Biochemist: The target is a bacterial DUF2889 domain-containing protein: MVTFQRTQVVGAEFLDEHTIRFNGIQEDHIYGMEISMKVRIDDGTILQIQGHMKRYTNFVCPQAISVLPKAVGLSLREAEWDKQVMREIGRKGCEHLAEIIIECGRCLDSAILSRDLARALKENPDLRQEEFLNSRKR

The starting minibinder is: NLRWRSRVISINVTVLSPDKDEADLREVGERAVKEFLEMLERKGIDVEDSDIKVRIKFEKIEEQ

The predicted pose of the binder on its target:
Amino acid sequence: MVTFQRTQVVGAEFLDEHTIRFNGIQEDHIYGMEISMKVRIDDGTILQIQGHMKRYTNFVCPQAISVLPKAVGLSLREAEWDKQVMREIGRKGCEHLAEIIIECGRCLDSAILSRDLARALKENPDLRQEEFLNSRKR
Amino acid sequence: NLRWRSRVISINVTVLSPDKDEADLREVGERAVKEFLEMLERKGIDVEDSDIKVRIKFEKIEEQ
Repeated sequence: MVTFQRTQVVGAEFLDEHTIRFNGIQEDHIYGMEISMKVRIDDGTILQIQGHMKRYTNFVCPQAISVLPKAVGLSLREAEWDKQVMREIGRKGCEHLAEIIIECGRCLDSAILSRDLARALKENPDLRQEEFLNSRKR
Repeated sequence: NLRWRSRVISINVTVLSPDKDEADLREVGERAVKEFLEMLERKGIDVEDSDIKVRIKFEKIEEQ
């Protein structure tokens, strides 16, 4: 019985109060690919994106590299943004790169929430997570 | 030559199998996470104890 395994890692770095960088890695038995993208936090707009193929993954996708700029300007806060990424980057280029972009984008709200919670706990170490989440409701 | 300065905030492992028991798939996924974390450490990517969310997702391999 053949079992397929794929692993994705997302890292985040706040560059300033308005900009976050995501680094994404996706690996399976055959392929290993990486991206780095800068995102404007307020509206989720992708400002810059780069892709890199690892040395051991003999994976070369020239058209995938040429379509990455099409992700610039796309907003991670618009409805069905993930389907748009798969359509513009995946189907026209490389599905692996599109998958990494999508996983990074799914982390945007969680990254912001984690940062804000860490800041709130610094000011009030007894703060409970539910209290924090309730204070952010509209 | 990627200089990884980002803090790891998510690790997703997807295991696709036609029809294995959930317990078997969970064991495969847990082993995969351990092996992947060791690989990240060998690459010099720091996954120190932080608010990292690890997700193991099991999907059926079926035509859909």

Structural biologist: Every structure and binding outcome here is predicted, not measured.

Biochemist: Take S to A at binder position 6 and L to K at 16. Loop residue S6 rests on target G11 and A12 and hydrogen-bonds to N23, while strand residue L16 pairs backbones with target F4. How does this mutant compare with the starting design?

Structural biologist: It falls short in predicted affinity, so the start remains the incumbent. No reliable pose emerges. Alanine lacks serine's hydroxyl, which may cost the bond to target N23, but the lysine could also contribute.

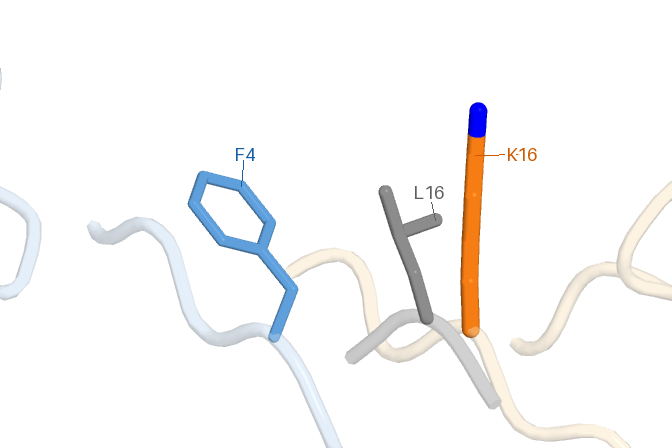
L to K at position 16 is laid onto the earlier pose near target F4, with the old side chain gray, the new one orange and the target blue. The close-ups each come from a single predicted structure, whose polar contacts are dashed; the text counts only contacts that most of the models share.

Biochemist: Binder R5, in the loop, grazes target E13, and strand residue V8 lies against target V9. With R to L at position 5 and V to S at 8, would the binder hold more firmly?

Structural biologist: No, less firmly, by prediction. Its placement is uncertain, though a small polar serine may give up useful nonpolar contact. The two effects can't be separated.

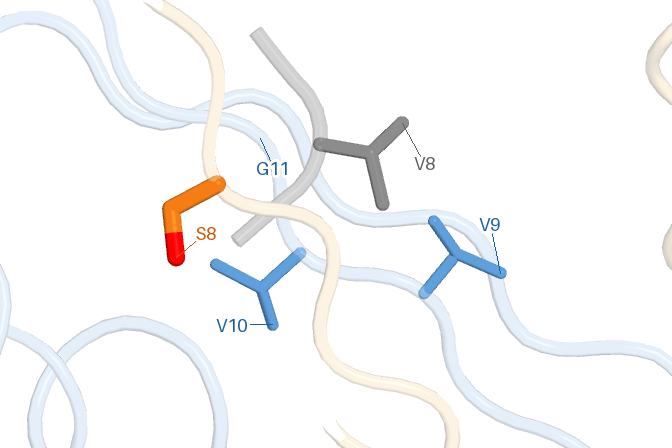
V to S at position 8 is overlaid on the earlier pose beside target V9, V10 and G11.

Biochemist: Consider I to T at position 11 and A to M at 32. Strand residue I11 brushes target T7, Q8 and V9, and helix residue A32 just reaches target Q5. Stronger or weaker?

Structural biologist: Weaker, as modelled, with no dependable pose. Added polarity on the strand or added bulk on the helix could be responsible.

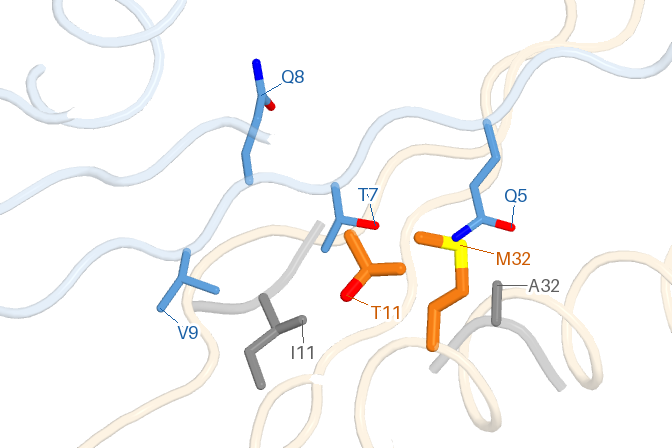
A to M at position 32 and I to T at 11 are overlaid on the earlier pose near target Q5, T7, Q8 and V9.

Biochemist: Now I to R at that same position 11, with F to L at 36, where the helix sets a ring against target T7 and V9. Tell me plainly whether that helps or harms.

Structural biologist: It harms predicted binding. The new contacts are unresolved. Both mutants with a polar residue at 11 lose, suggesting a hydrophobic preference, but neither isolates it.

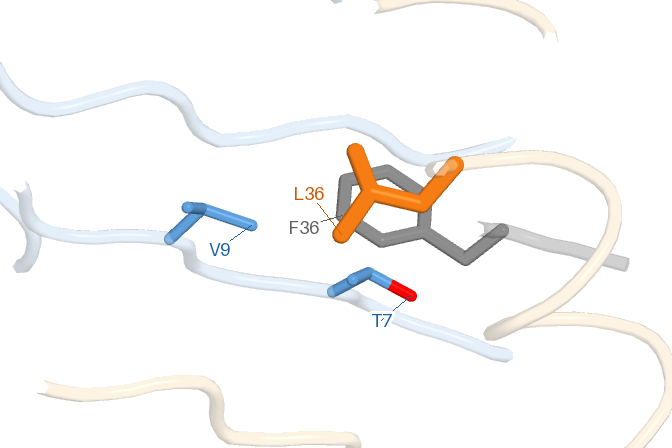
F to L at position 36 appears with target T7 and V9.

Biochemist: Binder V13, on the strand, lightly touches target R6 and T7. Is binding impaired by V to E at position 13?

Structural biologist: Yes, predicted binding is impaired, and no clear pose forms. Glutamate favors strands less than valine does, and its charge may be poorly accommodated despite the nearby target arginine.

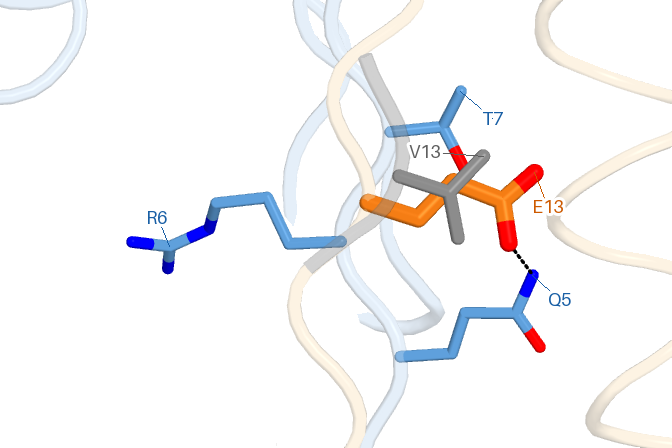
V to E at position 13 appears with target Q5, R6 and T7.

Biochemist: True or false: L to F at position 16, the backbone partner of target F4, would cost some binding.

Structural biologist: False; predicted binding is retained. The backbone bond persists, the new ring settles against target F4, and binder F36 gains contact with target E27. These additions bring no clear benefit, so the incumbent stays.

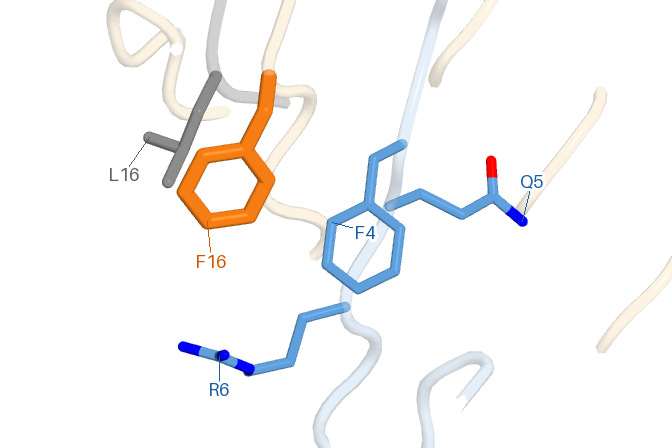
L to F at position 16 appears with target F4, Q5 and R6.

Biochemist: How does F to Y at position 36, where the ring meets target T7 and V9, compare with the incumbent?

Structural biologist: It matches closely in predicted affinity and isn't kept. The extra hydroxyl seems tolerated, but the pose is too uncertain to say what it touches.

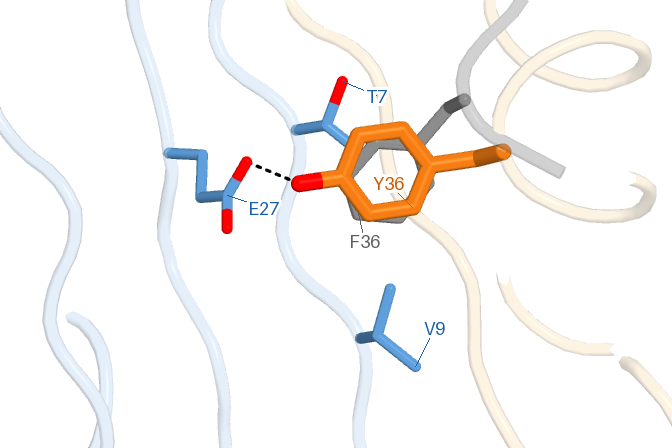
F to Y at position 36 is drawn with target T7, V9 and E27.

Biochemist: Binder T14 and L16 pair backbones with target R6 and F4. With T to Y at position 14 and L to A at 16, would it hold more firmly?

Structural biologist: No, about as firmly, by prediction, and the incumbent stands. The pose is unreliable, but backbone pairing needs no particular side chain, which may explain the tolerance.

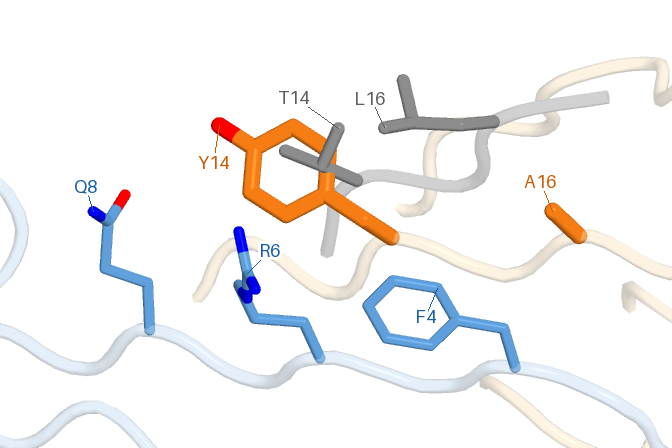
T to Y at position 14 and L to A at 16 appear with target F4, R6 and Q8.

Biochemist: Take R to H at position 5, which skims target E13, and R to F at 7, which pairs backbones with target A12. Stronger or weaker?

Structural biologist: Weaker in the prediction, with no trustworthy placement. Removing two positive charges near the target's acidic E13 may reduce electrostatic attraction.

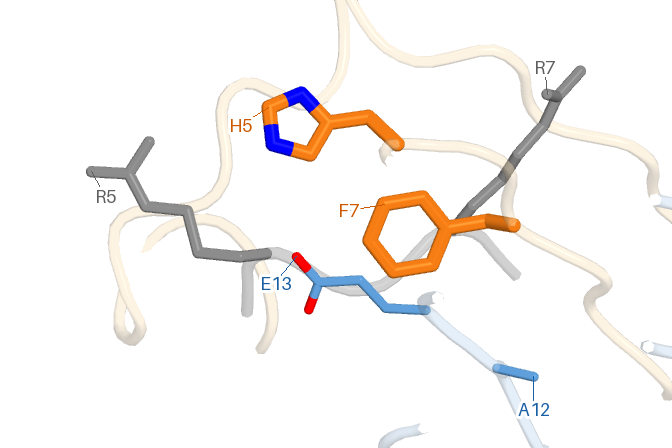
R to F at position 7 and R to H at 5 appear with target A12 and E13.

Biochemist: Binder V8 rests on target V9, while binder I9 pairs backbones with target V10 and contacts both it and C107. Does V to K at position 8, with I to W at 9, help or harm?

Structural biologist: It harms computed binding. Without a settled pose, I can only suggest that the charge or the bulky indole disturbs strand pairing.

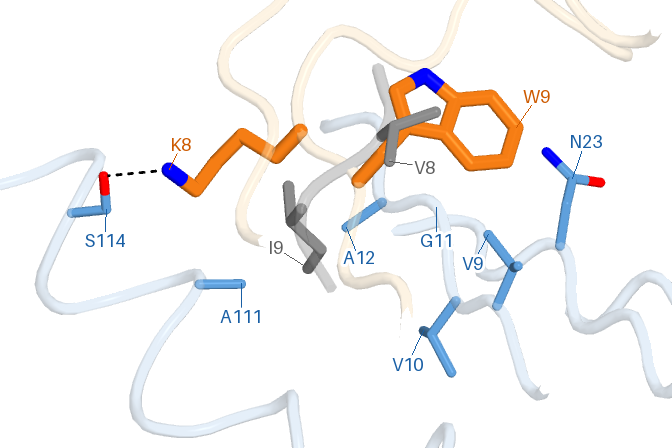
I to W at position 9 and V to K at 8 appear with target residues including V9, V10, A111 and S114.

Biochemist: Binder L2, in the loop, has no steady target contact, and F36 leans on target T7 and V9. Is binding impaired by L to F at position 2 with F to A at 36?

Structural biologist: Not at all; predicted binding is greatly enhanced, and this becomes the incumbent. Binder F2 still has no steady partner, A36 only grazes target T7 and V9, and binder K43 gains a salt bridge to target E34. A smaller residue may let the helix seat differently, but neither substitution can take sole credit.

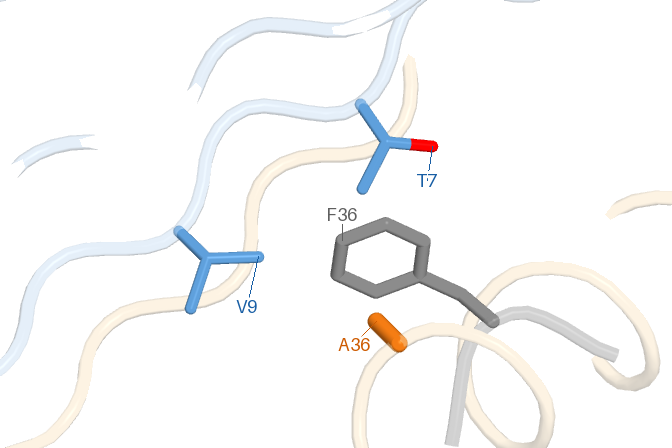
F to A at position 36 is drawn with target T7 and V9.

Biochemist: Binder R7 now brushes target A12 and E13. Helix residue K43 lies on target I25 and bridges to E34, close to the like-charged K54. True or false: R to Y at position 7 with K to L at 43 would cost binding.

Structural biologist: True, much predicted binding is lost. Binder Y7 pairs backbones with target A12 and contacts F14 and R115, but L43 scarcely reaches target I25. Losing the salt bridge and helix packing may outweigh the tyrosine's gains.

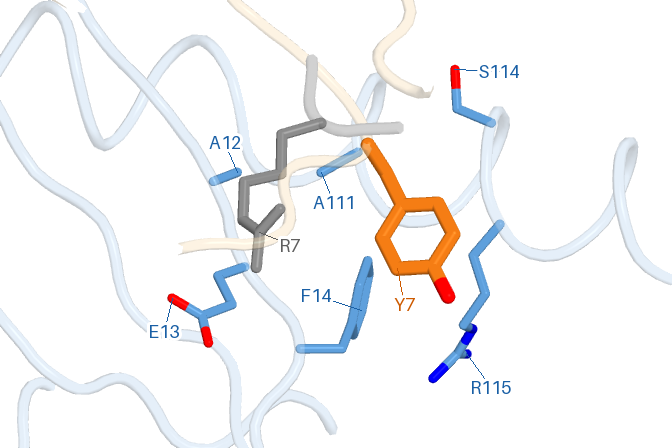
R to Y at position 7 appears with target residues including A12, E13, F14 and R115.

Biochemist: Binder V13 grazes target R6 and T7, and R55, on the second strand, forms a salt bridge with target E103. How does V to H at position 13 with R to Y at 55 compare?

Structural biologist: It falls far short of the incumbent in predicted affinity. Binder H13 hydrogen-bonds to target Q5 and T7, but Y55 has no steady contact, and binder N12 loses its hydrogen bond to target E103. Leaving that carboxylate without either partner is a plausible cause.

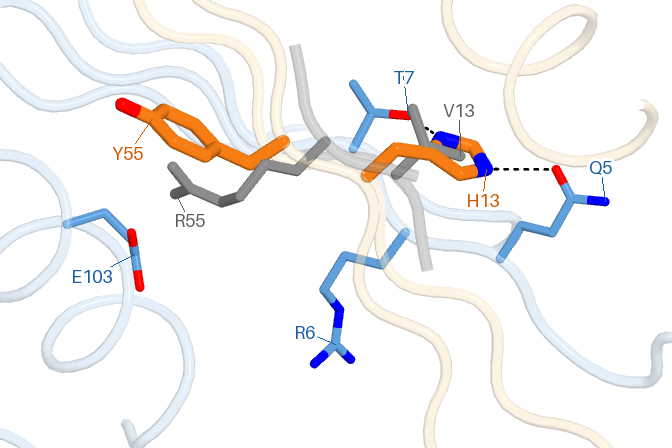
V to H at position 13 and R to Y at 55 appear with target Q5, R6, T7 and E103.

Biochemist: Binder I9 now only skims target V9, V10 and G11. With I to V at position 9, would it hold more firmly?

Structural biologist: No, less firmly, as computed. Valine is one carbon smaller but keeps the same light contacts, so they don't explain the loss.

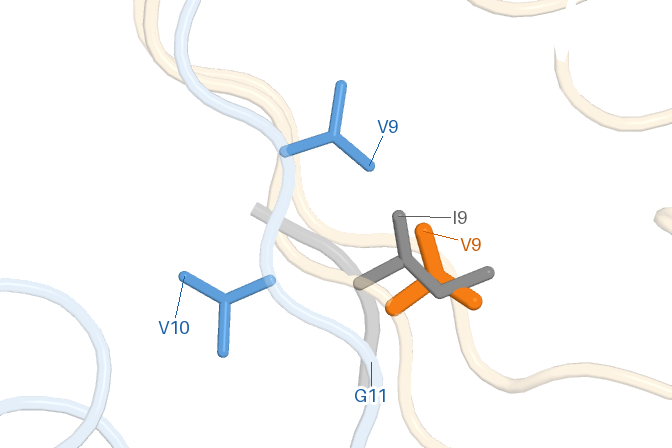
I to V at position 9 is drawn with target V9, V10 and G11.

Biochemist: Take R to Q at position 3, a loop residue without a steady partner, and K to V at 43, which engages target I25 and E34. Stronger or weaker?

Structural biologist: Far weaker, by prediction. Binder Q3 stays unengaged, and V43 merely brushes target E34. Binder V13 and V15 gain contact with target Q5 and V2, while binder P18 leaves target M1. The lost salt bridge is again a suspect, though not isolated.

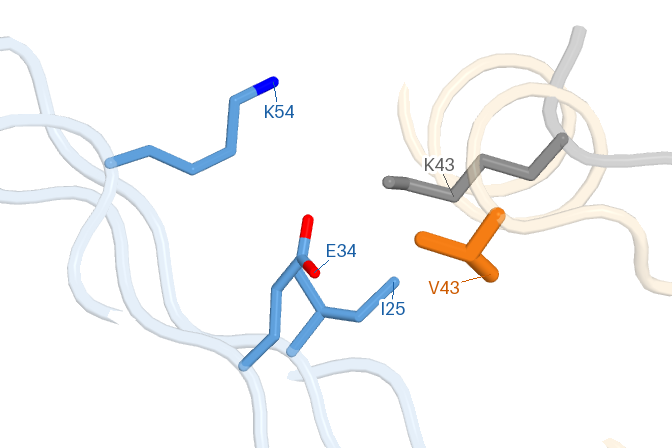
K to V at position 43 appears with target I25, E34 and K54.

Biochemist: Binder M39, in the helix, sits against target I25. Tell me whether M to P at position 39 helps or harms.

Structural biologist: It harms modelled binding. The contact disappears, and proline, lacking a backbone amide hydrogen, probably also distorts the helix.

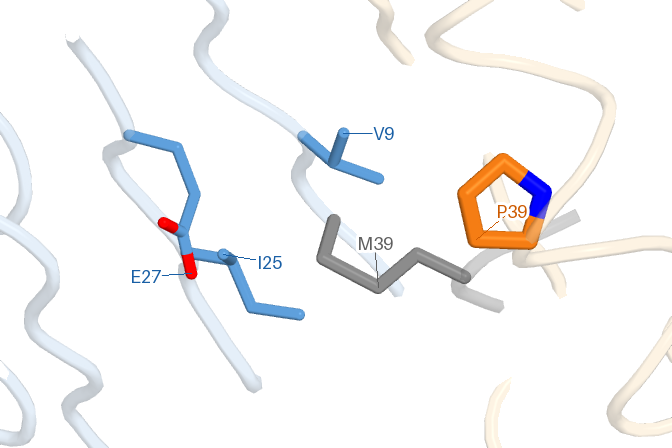
M to P at position 39 appears with target V9, I25 and E27.

Biochemist: On the binder's strand, I9 grazes target V9, V10 and G11, and S17 grazes target M1 and T3. Is binding impaired by I to A at position 9 with S to G at 17?

Structural biologist: Yes, predicted binding is severely impaired. Binder A9 keeps faint contact with target V10 and G11, and G17 with target T3. Both replacements favor strands less, so the pairing strand may loosen.

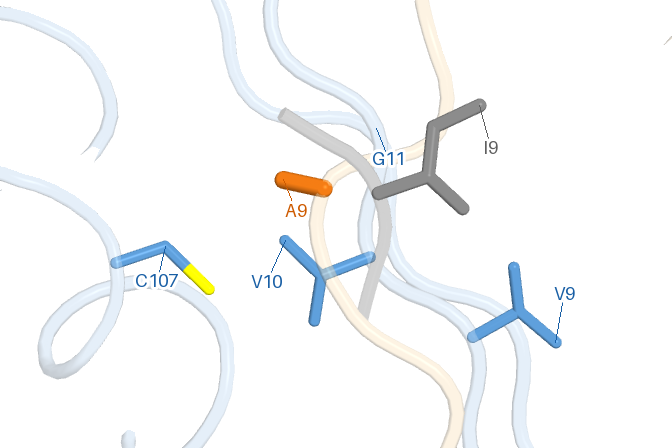
I to A at position 9 is drawn with target V9, V10, G11 and C107.

Biochemist: Binder V8 now rests against A111 on a target helix. True or false: V to F at position 8 would cost binding.

Structural biologist: False; predicted binding rises greatly, making this the incumbent. Binder F8 pairs backbones with target A12 and nestles against A12, C107, S110, A111 and S114. The ring probably fills space among these small residues that valine cannot span.

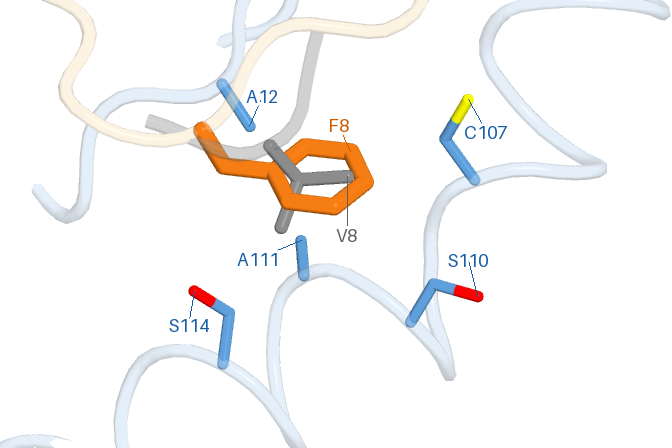
V to F at position 8 appears with target A12, C107, S110, A111 and S114.

Biochemist: Binder N12 pairs backbones with target Q8 and hydrogen-bonds to E103, and loop residue P18 lies on target M1. How does N to T at position 12 with P to S at 18 compare?

Structural biologist: It outperforms the incumbent in predicted affinity, and both substitutions are kept. Binder T12 preserves both interactions, while S18 and S17 now hydrogen-bond to the backbone of target V2. Binder K57 also nears the like-charged target R6. Threonine suits strands and serine restores the amide hydrogen proline lacks, so together they may steady and extend the pairing.

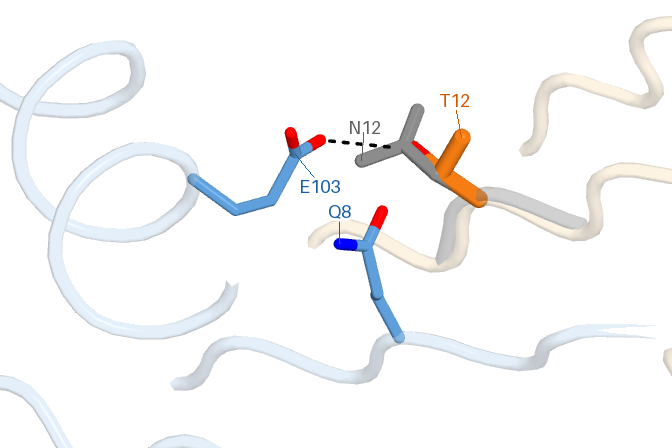
N to T at position 12 appears with target Q8 and E103.

Biochemist: Which design is best overall?

Structural biologist: The predictions favor the one carrying F2, F8, T12, S18 and A36, which far surpasses the start and has a confidently modelled interface: NFRWRSRFISITVTVLSSDKDEADLREVGERAVKEALEMLERKGIDVEDSDIKVRIKFEKIEEQ

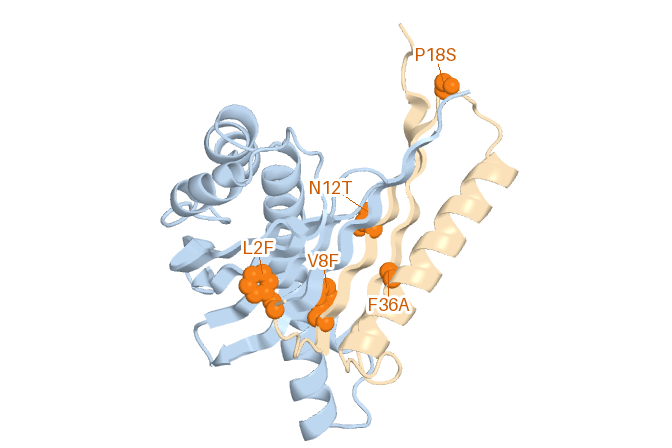
The whole final complex shows the target in pale blue and the binder in pale orange, with side chains that differ from the start as orange spheres.

Biochemist: What does this target want from a binder?

Structural biologist: The predictions favor a strand, roughly binder positions 7 to 18, paired by its backbone along target A12 to V2. They favor a large aromatic at 8 against the target helix, isoleucine over smaller residues at 9, a hydrogen-bonding partner for target E103 at 12, and probably nonpolar residues at 11 and 13. Positions 14 and 16 appear more tolerant.

Beside the strand, large nonpolar side chains cover the target's sheet in the final model. Binder F2 now lies on target E34 to S36, Q50 and G51, while binder W4 and M39 both contact target V9 and I25. Alanine at 36 is favored in company with F2.

The predictions argue against proline in the binder's helix, glutamate at 13, and probably glycine in the strand. Replacing binder K43 or R55 also looks risky, although neither is changed alone and their salt bridges are absent from the final model.